# A nanobody against a bacterial MerR family regulator

The nanobody covered a mostly helical surface on a bacterial MerR family transcriptional regulator. Leucine and isoleucine side chains made up the middle of this patch, with a short loop at one edge and polar and charged residues around the rim.

Target sequence: MSKVITAKEIASRFNLSYQVINRYTNAGLLQVVSKKGNIRMYDQLITEKRLKQILELINEGYPFVLIRKKIIGI

Starting nanobody (VHH) sequence: QVQLVESGGGLVQAGDSLTLSCAASGRTSGIFYLGWFRQHPGKEREFVASIFVPLGKTYYADSVKGRFTISRDDVKNMVYLQMNSLKPEDTAVYYCAASDYDSGRLRAEEYNYWGQGTQVTVSS

Modelled complex:
Amino acid sequence: MSKVITAKEIASRFNLSYQVINRYTNAGLLQVVSKKGNIRMYDQLITEKRLKQILELINEGYPFVLIRKKIIGI
Amino acid sequence: QVQLVESGGGLVQAGDSLTLSCAASGRTSGIFYLGWFRQHPGKEREFVASIFVPLGKTYYADSVKGRFTISRDDVKNMVYLQMNSLKPEDTAVYYCAASDYDSGRLRAEEYNYWGQGTQVTVSS
Repeated sequence: MSKVITAKEIASRFNLSYQVINRYTNAGLLQVVSKKGNIRMYDQLITEKRLKQILELINEGYPFVLIRKKIIGI
Repeated sequence: QVQLVESGGGLVQAGDSLTLSCAASGRTSGIFYLGWFRQHPGKEREFVASIFVPLGKTYYADSVKGRFTISRDDVKNMVYLQMNSLKPEDTAVYYCAASDYDSGRLRAEEYNYWGQGTQVTVSS
């Protein structure tokens, strides 16, 4: 497991809001690996790879429903 | 939630360069696209350039490729349009625009925040 980081740290690296990270997490696209109090923690390498996949699909014009289907099958 | 203010327009001669600026303020996190559109007299706004903010990828209308450059300063929340080799047909009101939708990039109706516009006039 690579470095464990917060939703805010990931959002900052991708110029996103942490609300977007939470939305993608709640949709099953990102996986929480642990919690520190109320703060969701993520594996940095796995999560950044997945975010790039999501963002590339957004940039290609895929609607969010189809992105979920392509990535997690629902 | 996002306010956009353009500046830098003016009167220039054909062949000149001009840089437009757009100050973004308010809730700027979560913006997916930043772009420039222009409106010629009596016509609809047309796409000029955009940035897909999360990945920094840029897009240009064919009419401006090689002459115009869009760029962004994340720290200052500024968007720029460097316009080189200006032609009289570049005369228009230029608008800064932003979208917080996960989609859209080239069509004006997909942008939900707009600046007031700044006039660029290129004389021959």

Residues are numbered sequentially along each chain, rather than by an antibody scheme. All structures were computed, and every change in binding reflects how a structure prediction model rated that variant's interface, with nothing measured.

In the starting model, the nanobody's CDR2 lay across the target's L55, E56, I58 and N59 and reached the loop carrying N15 and L16. CDR1 touched the same loop, while CDR3 spanned the target from R23 and Y24 to N59. Each design was made from, and compared with, the best one so far, called the working design.

## The polar contacts of CDR3 and their CDR2 partners

Design 1 combined V53I/D102F and gave a predicted loss. In the nanobody, V53 of CDR2 had rested against target N15, while D102 of CDR3 had formed a salt bridge with target R23, hydrogen-bonded to Y24 and touched I58. Isoleucine adds only a little bulk, but phenylalanine removes the charge and the hydrogen-bonding oxygens altogether. The variant could not be placed reliably on the target, so there were no new contacts to read, and the pair alone could not show which mutation was responsible.

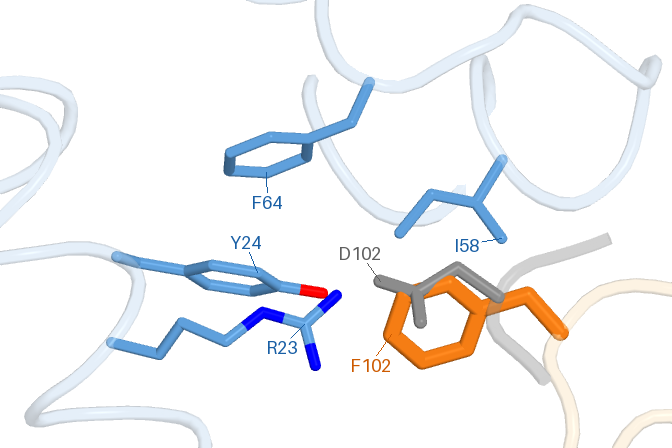
D102F beside target R23, Y24, I58 and F64, with the old side chain in gray, the new one in orange and target residues in blue. Here and below, any dashes link polar atoms that lie close in one sampled model; the text follows the consensus of the predictions, so the two can differ.

With L55R/R105H, design 2, predicted binding was weaker. The nanobody's L55, in CDR2, had packed against the target's L55 and E56, and R105, in CDR3, had hydrogen-bonded to the backbone of target N59. An arginine might have paired with E56, but no dependable binding mode emerged. The leucine's nonpolar contact may have been missed, or histidine may have been too short to reach the backbone.

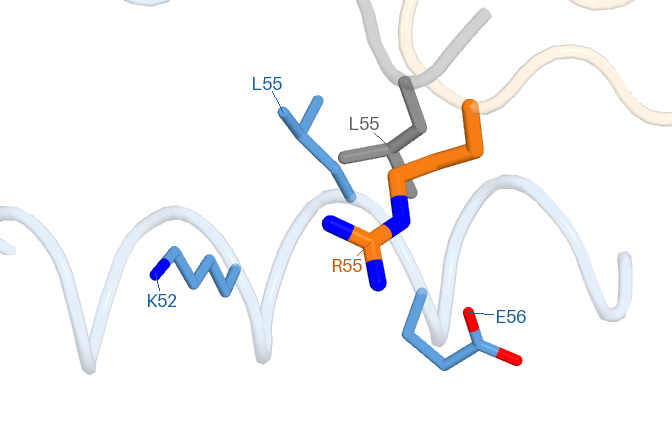
The nanobody's L55R mutation with target K52, L55 and E56.

## The nonpolar middle of the patch

Design 3, F32I in CDR1, produced a predicted loss. The phenylalanine had lain against target L16, and with isoleucine the model no longer settled on a complex. Both side chains are hydrophobic, so the difference probably lay in shape: a short, branched residue cannot offer the reach or flat face of a ring.

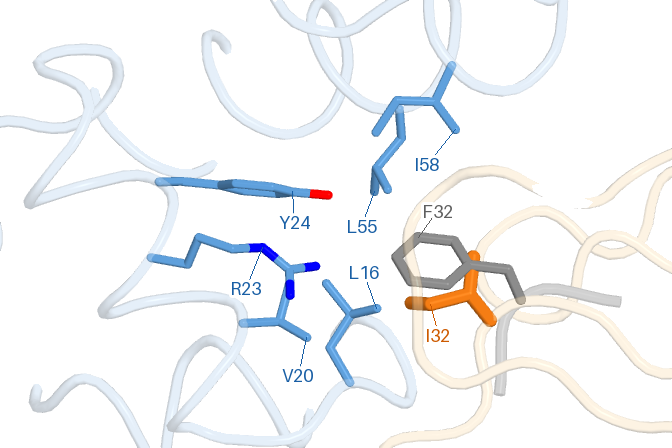
F32I with target L16, V20, R23, Y24, L55 and I58.

F52V, in design 4, also weakened predicted binding. The ring of this CDR2 residue had covered target L55, I58 and N59, which lie together on one helix. The valine variant had no trustworthy placement, and I would infer that so small a side chain left much of that surface uncovered.

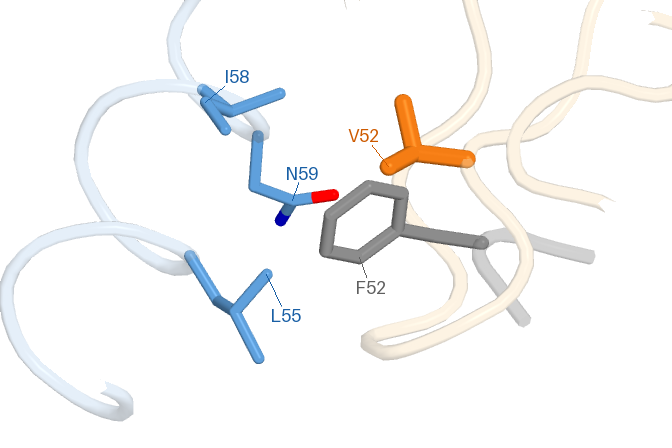
F52V with target L55, I58 and N59.

Design 5 carried L55H, and the result was a predicted loss. The nanobody's leucine had met the target's own L55 as well as E56, whereas the histidine variant yielded no reliable complex. A flat, polar imidazole is plausibly a poorer partner for a leucine than another aliphatic side chain.

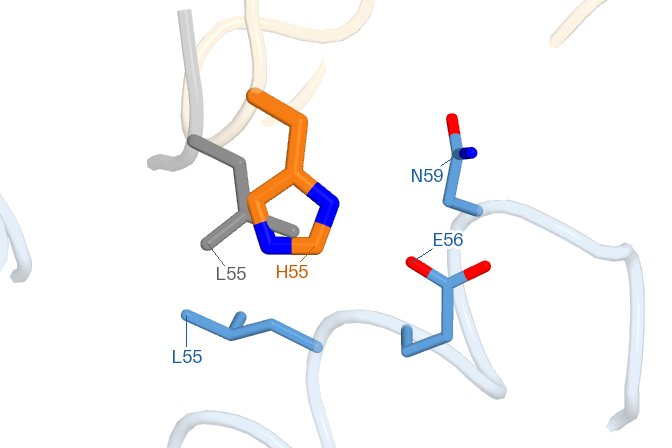
The nanobody's L55H mutation with target L55, E56 and N59.

Design 6 returned to position 52 with F52I, and predicted binding fell. Isoleucine is a carbon larger than valine, yet the position of the nanobody was again uncertain. The two results suggested that spanning target L55, I58 and N59 took a broad side chain, and that hydrophobicity alone was insufficient.

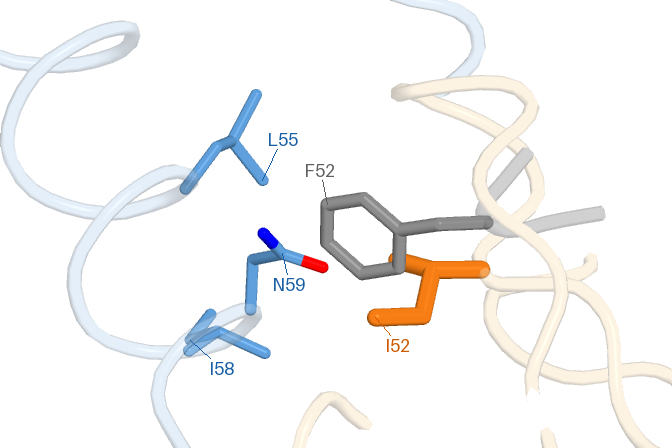
F52I with target L55, I58 and N59.

## The rim at target R23, S17 and N59

In design 7, D102F on its own brought a predicted loss. The aspartate's links to target R23 and Y24 gave way to a complex too uncertain to interpret. Although target I58 and F64 offered nonpolar surface nearby, a ring apparently could not make up for the carboxylate. This mutation could therefore have accounted for the result of design 1, leaving the effect of V53I unknown.

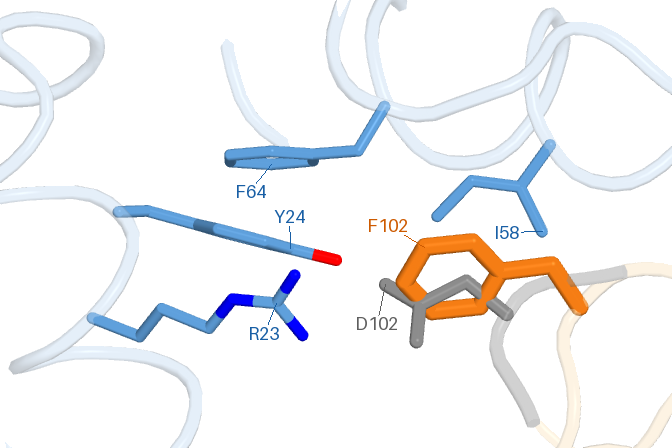
D102F with target R23, Y24, I58 and F64.

G30Y/Y59N, design 8, left predicted binding essentially unchanged. In CDR1, G30 had only grazed target L16 and S17, and the tyrosine now packed against S17. In CDR2, Y59 had hydrogen-bonded to target N59, which the shorter asparagine scarcely reached. The nanobody's F32 also picked up target V20. These changes may have offset one another or each mattered little, and the starting sequence remained the working design.

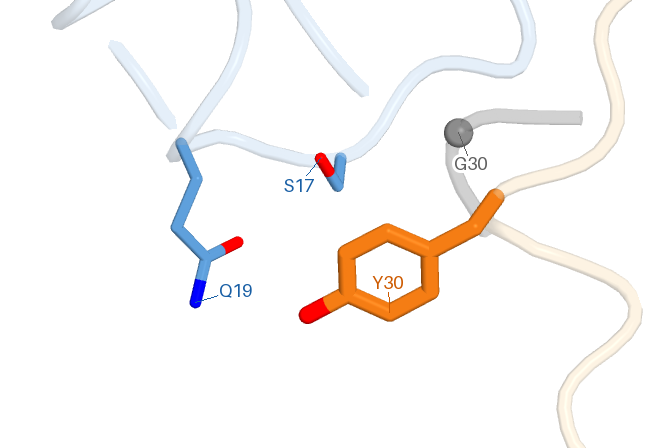
G30Y with target S17 and Q19.

Design 9 made two CDR2 mutations, L55Q/K57Y, and predicted binding was weaker. The leucine had packed against target L55 and E56, while the lysine had only brushed N59. No convincing complex formed in the model. The effect of K57Y could not be separated, but arginine, histidine and glutamine at nanobody position 55 had now all appeared in predicted losses, consistent with a preference for a nonpolar residue there.

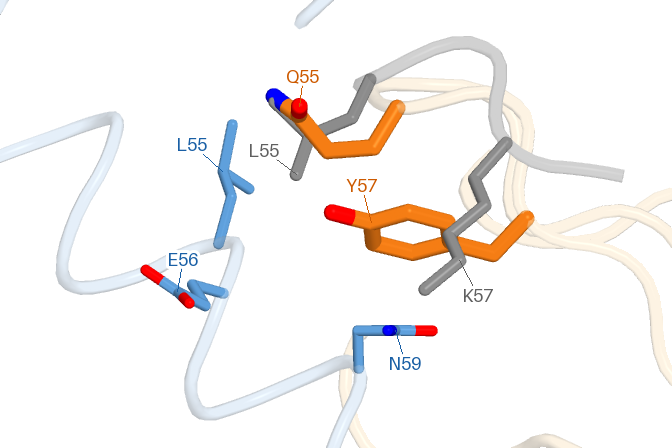
The nanobody's L55Q/K57Y mutations with target L55, E56 and N59.

Design 10, Y59L, gave a predicted gain. The nanobody's tyrosine had hydrogen-bonded to target N59, yet the leucine made no consistent contact with the target at all. What appeared instead was packing elsewhere, of nanobody F32 against target V20 and of K57 against target N59. Removing the tyrosine may have let the loops settle differently, since the V20 contact had also appeared in the design carrying Y59N. That design was neutral, however, so this contact was probably not the whole explanation. Y59L was carried forward in the new working design.

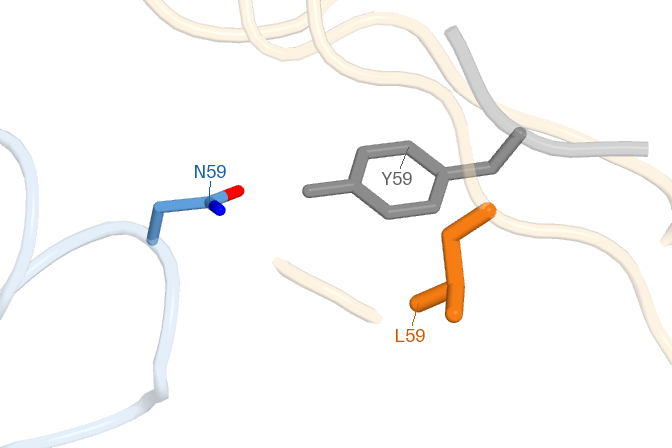
The nanobody's Y59L mutation with target N59.

## The target loops at L16 and G61

P54R, design 11, caused a large predicted loss. This CDR2 proline had nestled against both target L16 and L55, where the loop meets the helix, and the arginine variant could not be placed with any certainty. A long, charged side chain is ill suited to a spot between leucines. Proline also restricts the backbone, so its removal may have loosened CDR2.

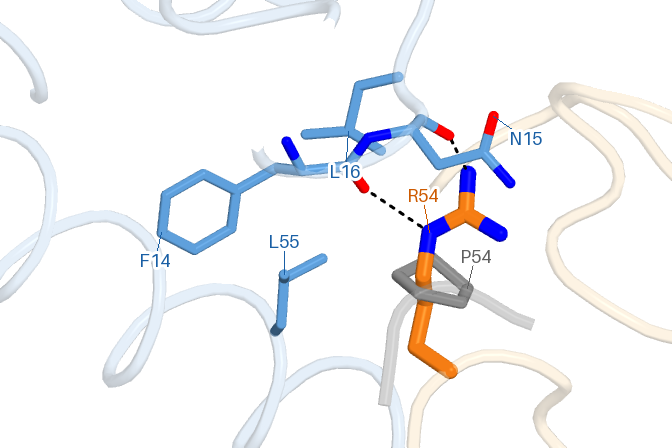
P54R with target F14, N15, L16 and L55.

Predicted binding also dropped sharply with R105E in design 12. In the working design, the arginine hydrogen-bonded to the backbone of target N59 and lay against G61, at the end of the helix. The glutamate variant gave no interpretable complex. Backbone carbonyls at a helix's C-terminal end favor hydrogen-bond donors and positive charge. Glutamate offers neither, and it may also have been repelled by target E60.

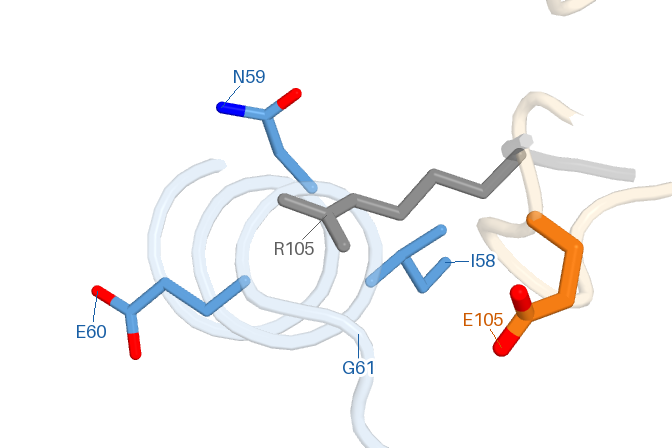
R105E with target I58, N59, E60 and G61.

Design 13 paired L34M/R105G and showed a predicted loss. L34, in CDR1, had no lasting contact with the target, while glycine removed the side chain that had reached target N59 and G61. The binding mode became uncertain. The missing arginine was the likelier cause, although methionine could have disturbed the nanobody's own packing. The loss was smaller than with R105E, as one might expect if an opposing charge were worse than an empty space.

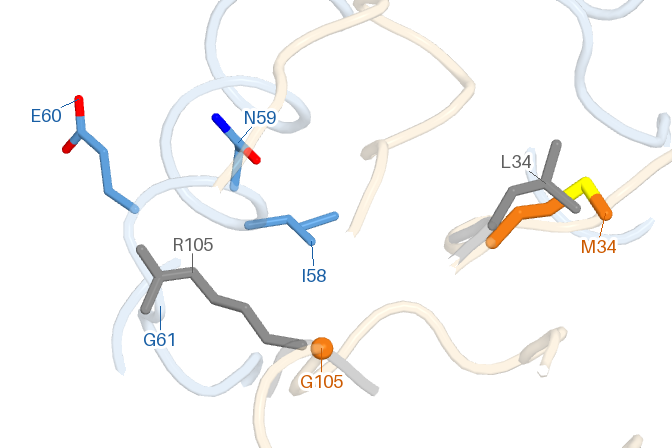
L34M/R105G with target I58, N59, E60 and G61.

For design 14, G30K, predicted binding was weaker. Here the complex remained interpretable. The glycine had skimmed target N15, L16 and S17, whereas the lysine kept only a faint contact with S17, and nanobody K57 no longer packed against target N59. The lysine found no charged partner and may have shifted CDR1, though such small contact changes did not firmly explain the result.

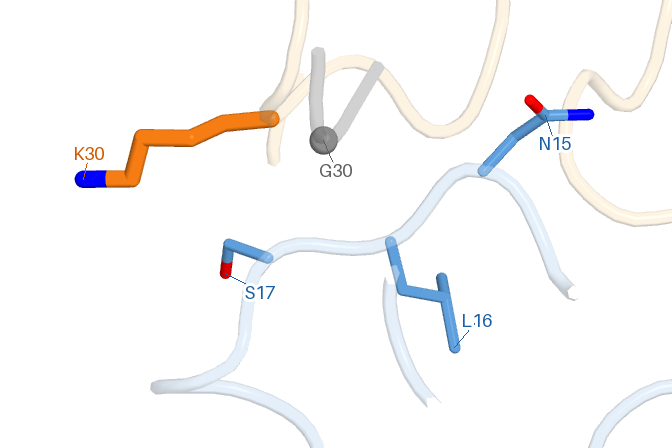
G30K with target N15, L16 and S17.

## From target R23 across to the N59 helix

Design 15 introduced D102E, and predicted binding was stronger. The glutamate did what the aspartate had done, forming a salt bridge with target R23, hydrogen-bonding to Y24 and touching I58. The contacts therefore did not account for the gain, though the extra methylene may have let the carboxylate reach its partners with less strain. D102E joined Y59L in the working design.

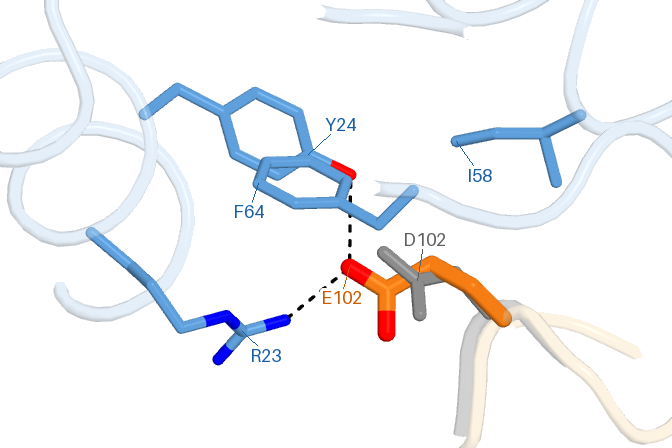
D102E with target R23, Y24, I58 and F64.

A large predicted loss followed from I31Y/F52R in design 16. I31, in CDR1, had made only glancing contact with target N15, while F52 had covered L55, I58 and N59. The model found no reliable arrangement for the variant. Placing a charge on that largely nonpolar surface seemed the more likely problem, given the results with valine and isoleucine at position 52, but I31Y was never tested separately.

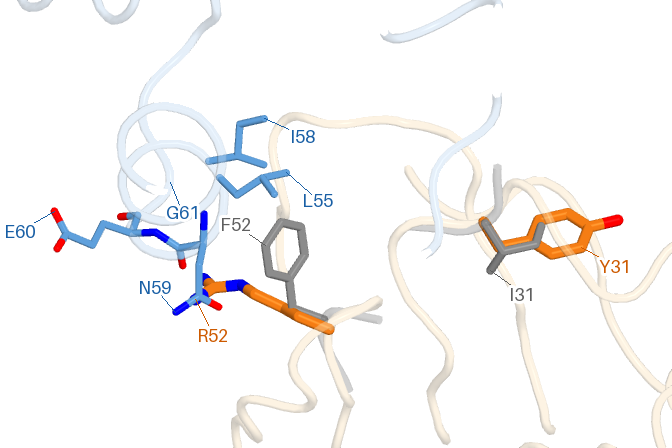
I31Y/F52R laid onto the earlier design's pose, with target L55, I58, N59, E60 and G61.

Design 17, G30R/R105E, was much weaker in predicted binding. It replaced the glycine near target N15, L16 and S17 and reversed the charge facing N59 and G61, and the complex was again poorly defined. R105E had already caused a large predicted loss alone, so little could be learned about G30R except that it did not rescue the interface.

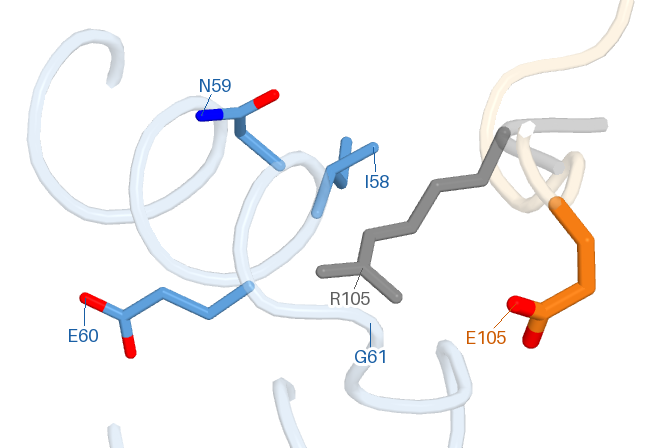
R105E with target I58, N59, E60 and G61.

## CDR1 between the target helices

F32W, design 18, made no appreciable difference to predicted binding. The phenylalanine had touched target L16 and V20, and the larger indole extended to L55 and I58 as well. Meanwhile, nanobody K57 lost its packing against target N59. The site evidently had room for a bigger ring, but wider contact was no guarantee of a predicted gain, and the working design stayed as it was.

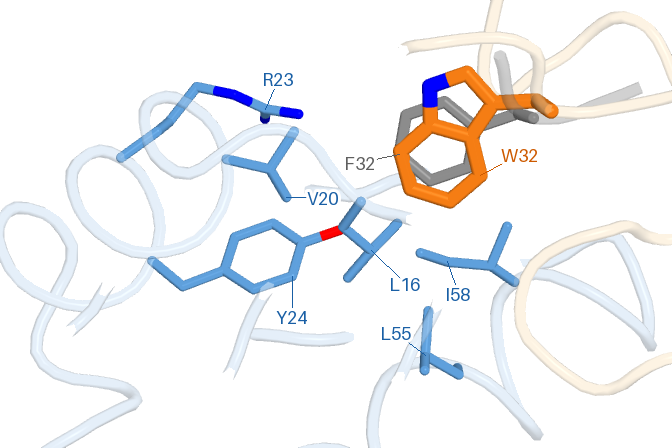
F32W with target L16, V20, R23, Y24, L55 and I58.

Design 19 combined F32W/Y33R and gave a predicted gain. The tryptophan kept the contacts with target L16 and V20 and added L55. Next to it, Y33 had hardly reached target I58, whereas the arginine hydrogen-bonded to both the side chain and the backbone of target N59.

The rest of the interface adjusted too. Nanobody K57 exchanged its packing on target N59 for a salt bridge with E56, nanobody L55 reached target F14, and E102 packed against target Y24, while R105 lost contact with target G61. Because F32W alone had been neutral, the comparison pointed to Y33R as the source of the gain, though it may have needed the tryptophan beside it. Both mutations were kept.

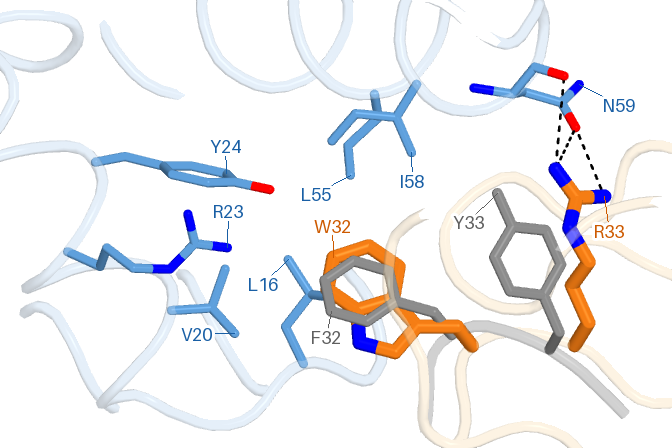
F32W/Y33R with target L16, V20, R23, Y24, L55, I58 and N59.

## What this surface favors

Design 19, carrying F32W/Y33R/Y59L/D102E, was the best overall. Its predicted binding was far stronger than that of the starting nanobody, and its interface was modelled with confidence.

Final nanobody sequence: QVQLVESGGGLVQAGDSLTLSCAASGRTSGIWRLGWFRQHPGKEREFVASIFVPLGKTLYADSVKGRFTISRDDVKNMVYLQMNSLKPEDTAVYYCAASDYESGRLRAEEYNYWGQGTQVTVSS

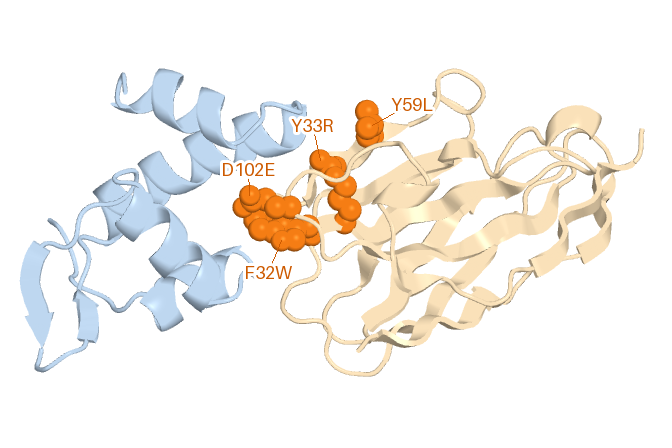
The whole final complex, with the target in pale blue, the nanobody in pale orange and the side chains that differ from the start as orange spheres.

The predictions favored a nonpolar centre over the target's L16, V20, L55 and I58. On the nanobody, that meant an aromatic ring at position 32, either phenylalanine or tryptophan, together with phenylalanine at 52, proline at 54 and leucine at 55. Designs with smaller branched residues at 32 or 52, or polar or charged residues at 52, 54 or 55, all showed predicted losses.

Around that centre, the predictions favored polar groups matched to specific partners. Target R23 and Y24 called for an acid at nanobody position 102, preferably glutamate. The helix end at target N59 suited long, positively charged hydrogen-bond donors, supplied by R105 and, alongside W32, by R33. Nanobody K57 paired with target E56 in the best model, while position 59 did better as a leucine than as a hydrogen-bonding tyrosine. At the rim, the predictions argued against a lysine at 30, a phenylalanine in place of the acid at 102 and, most strongly, a negative charge at 105.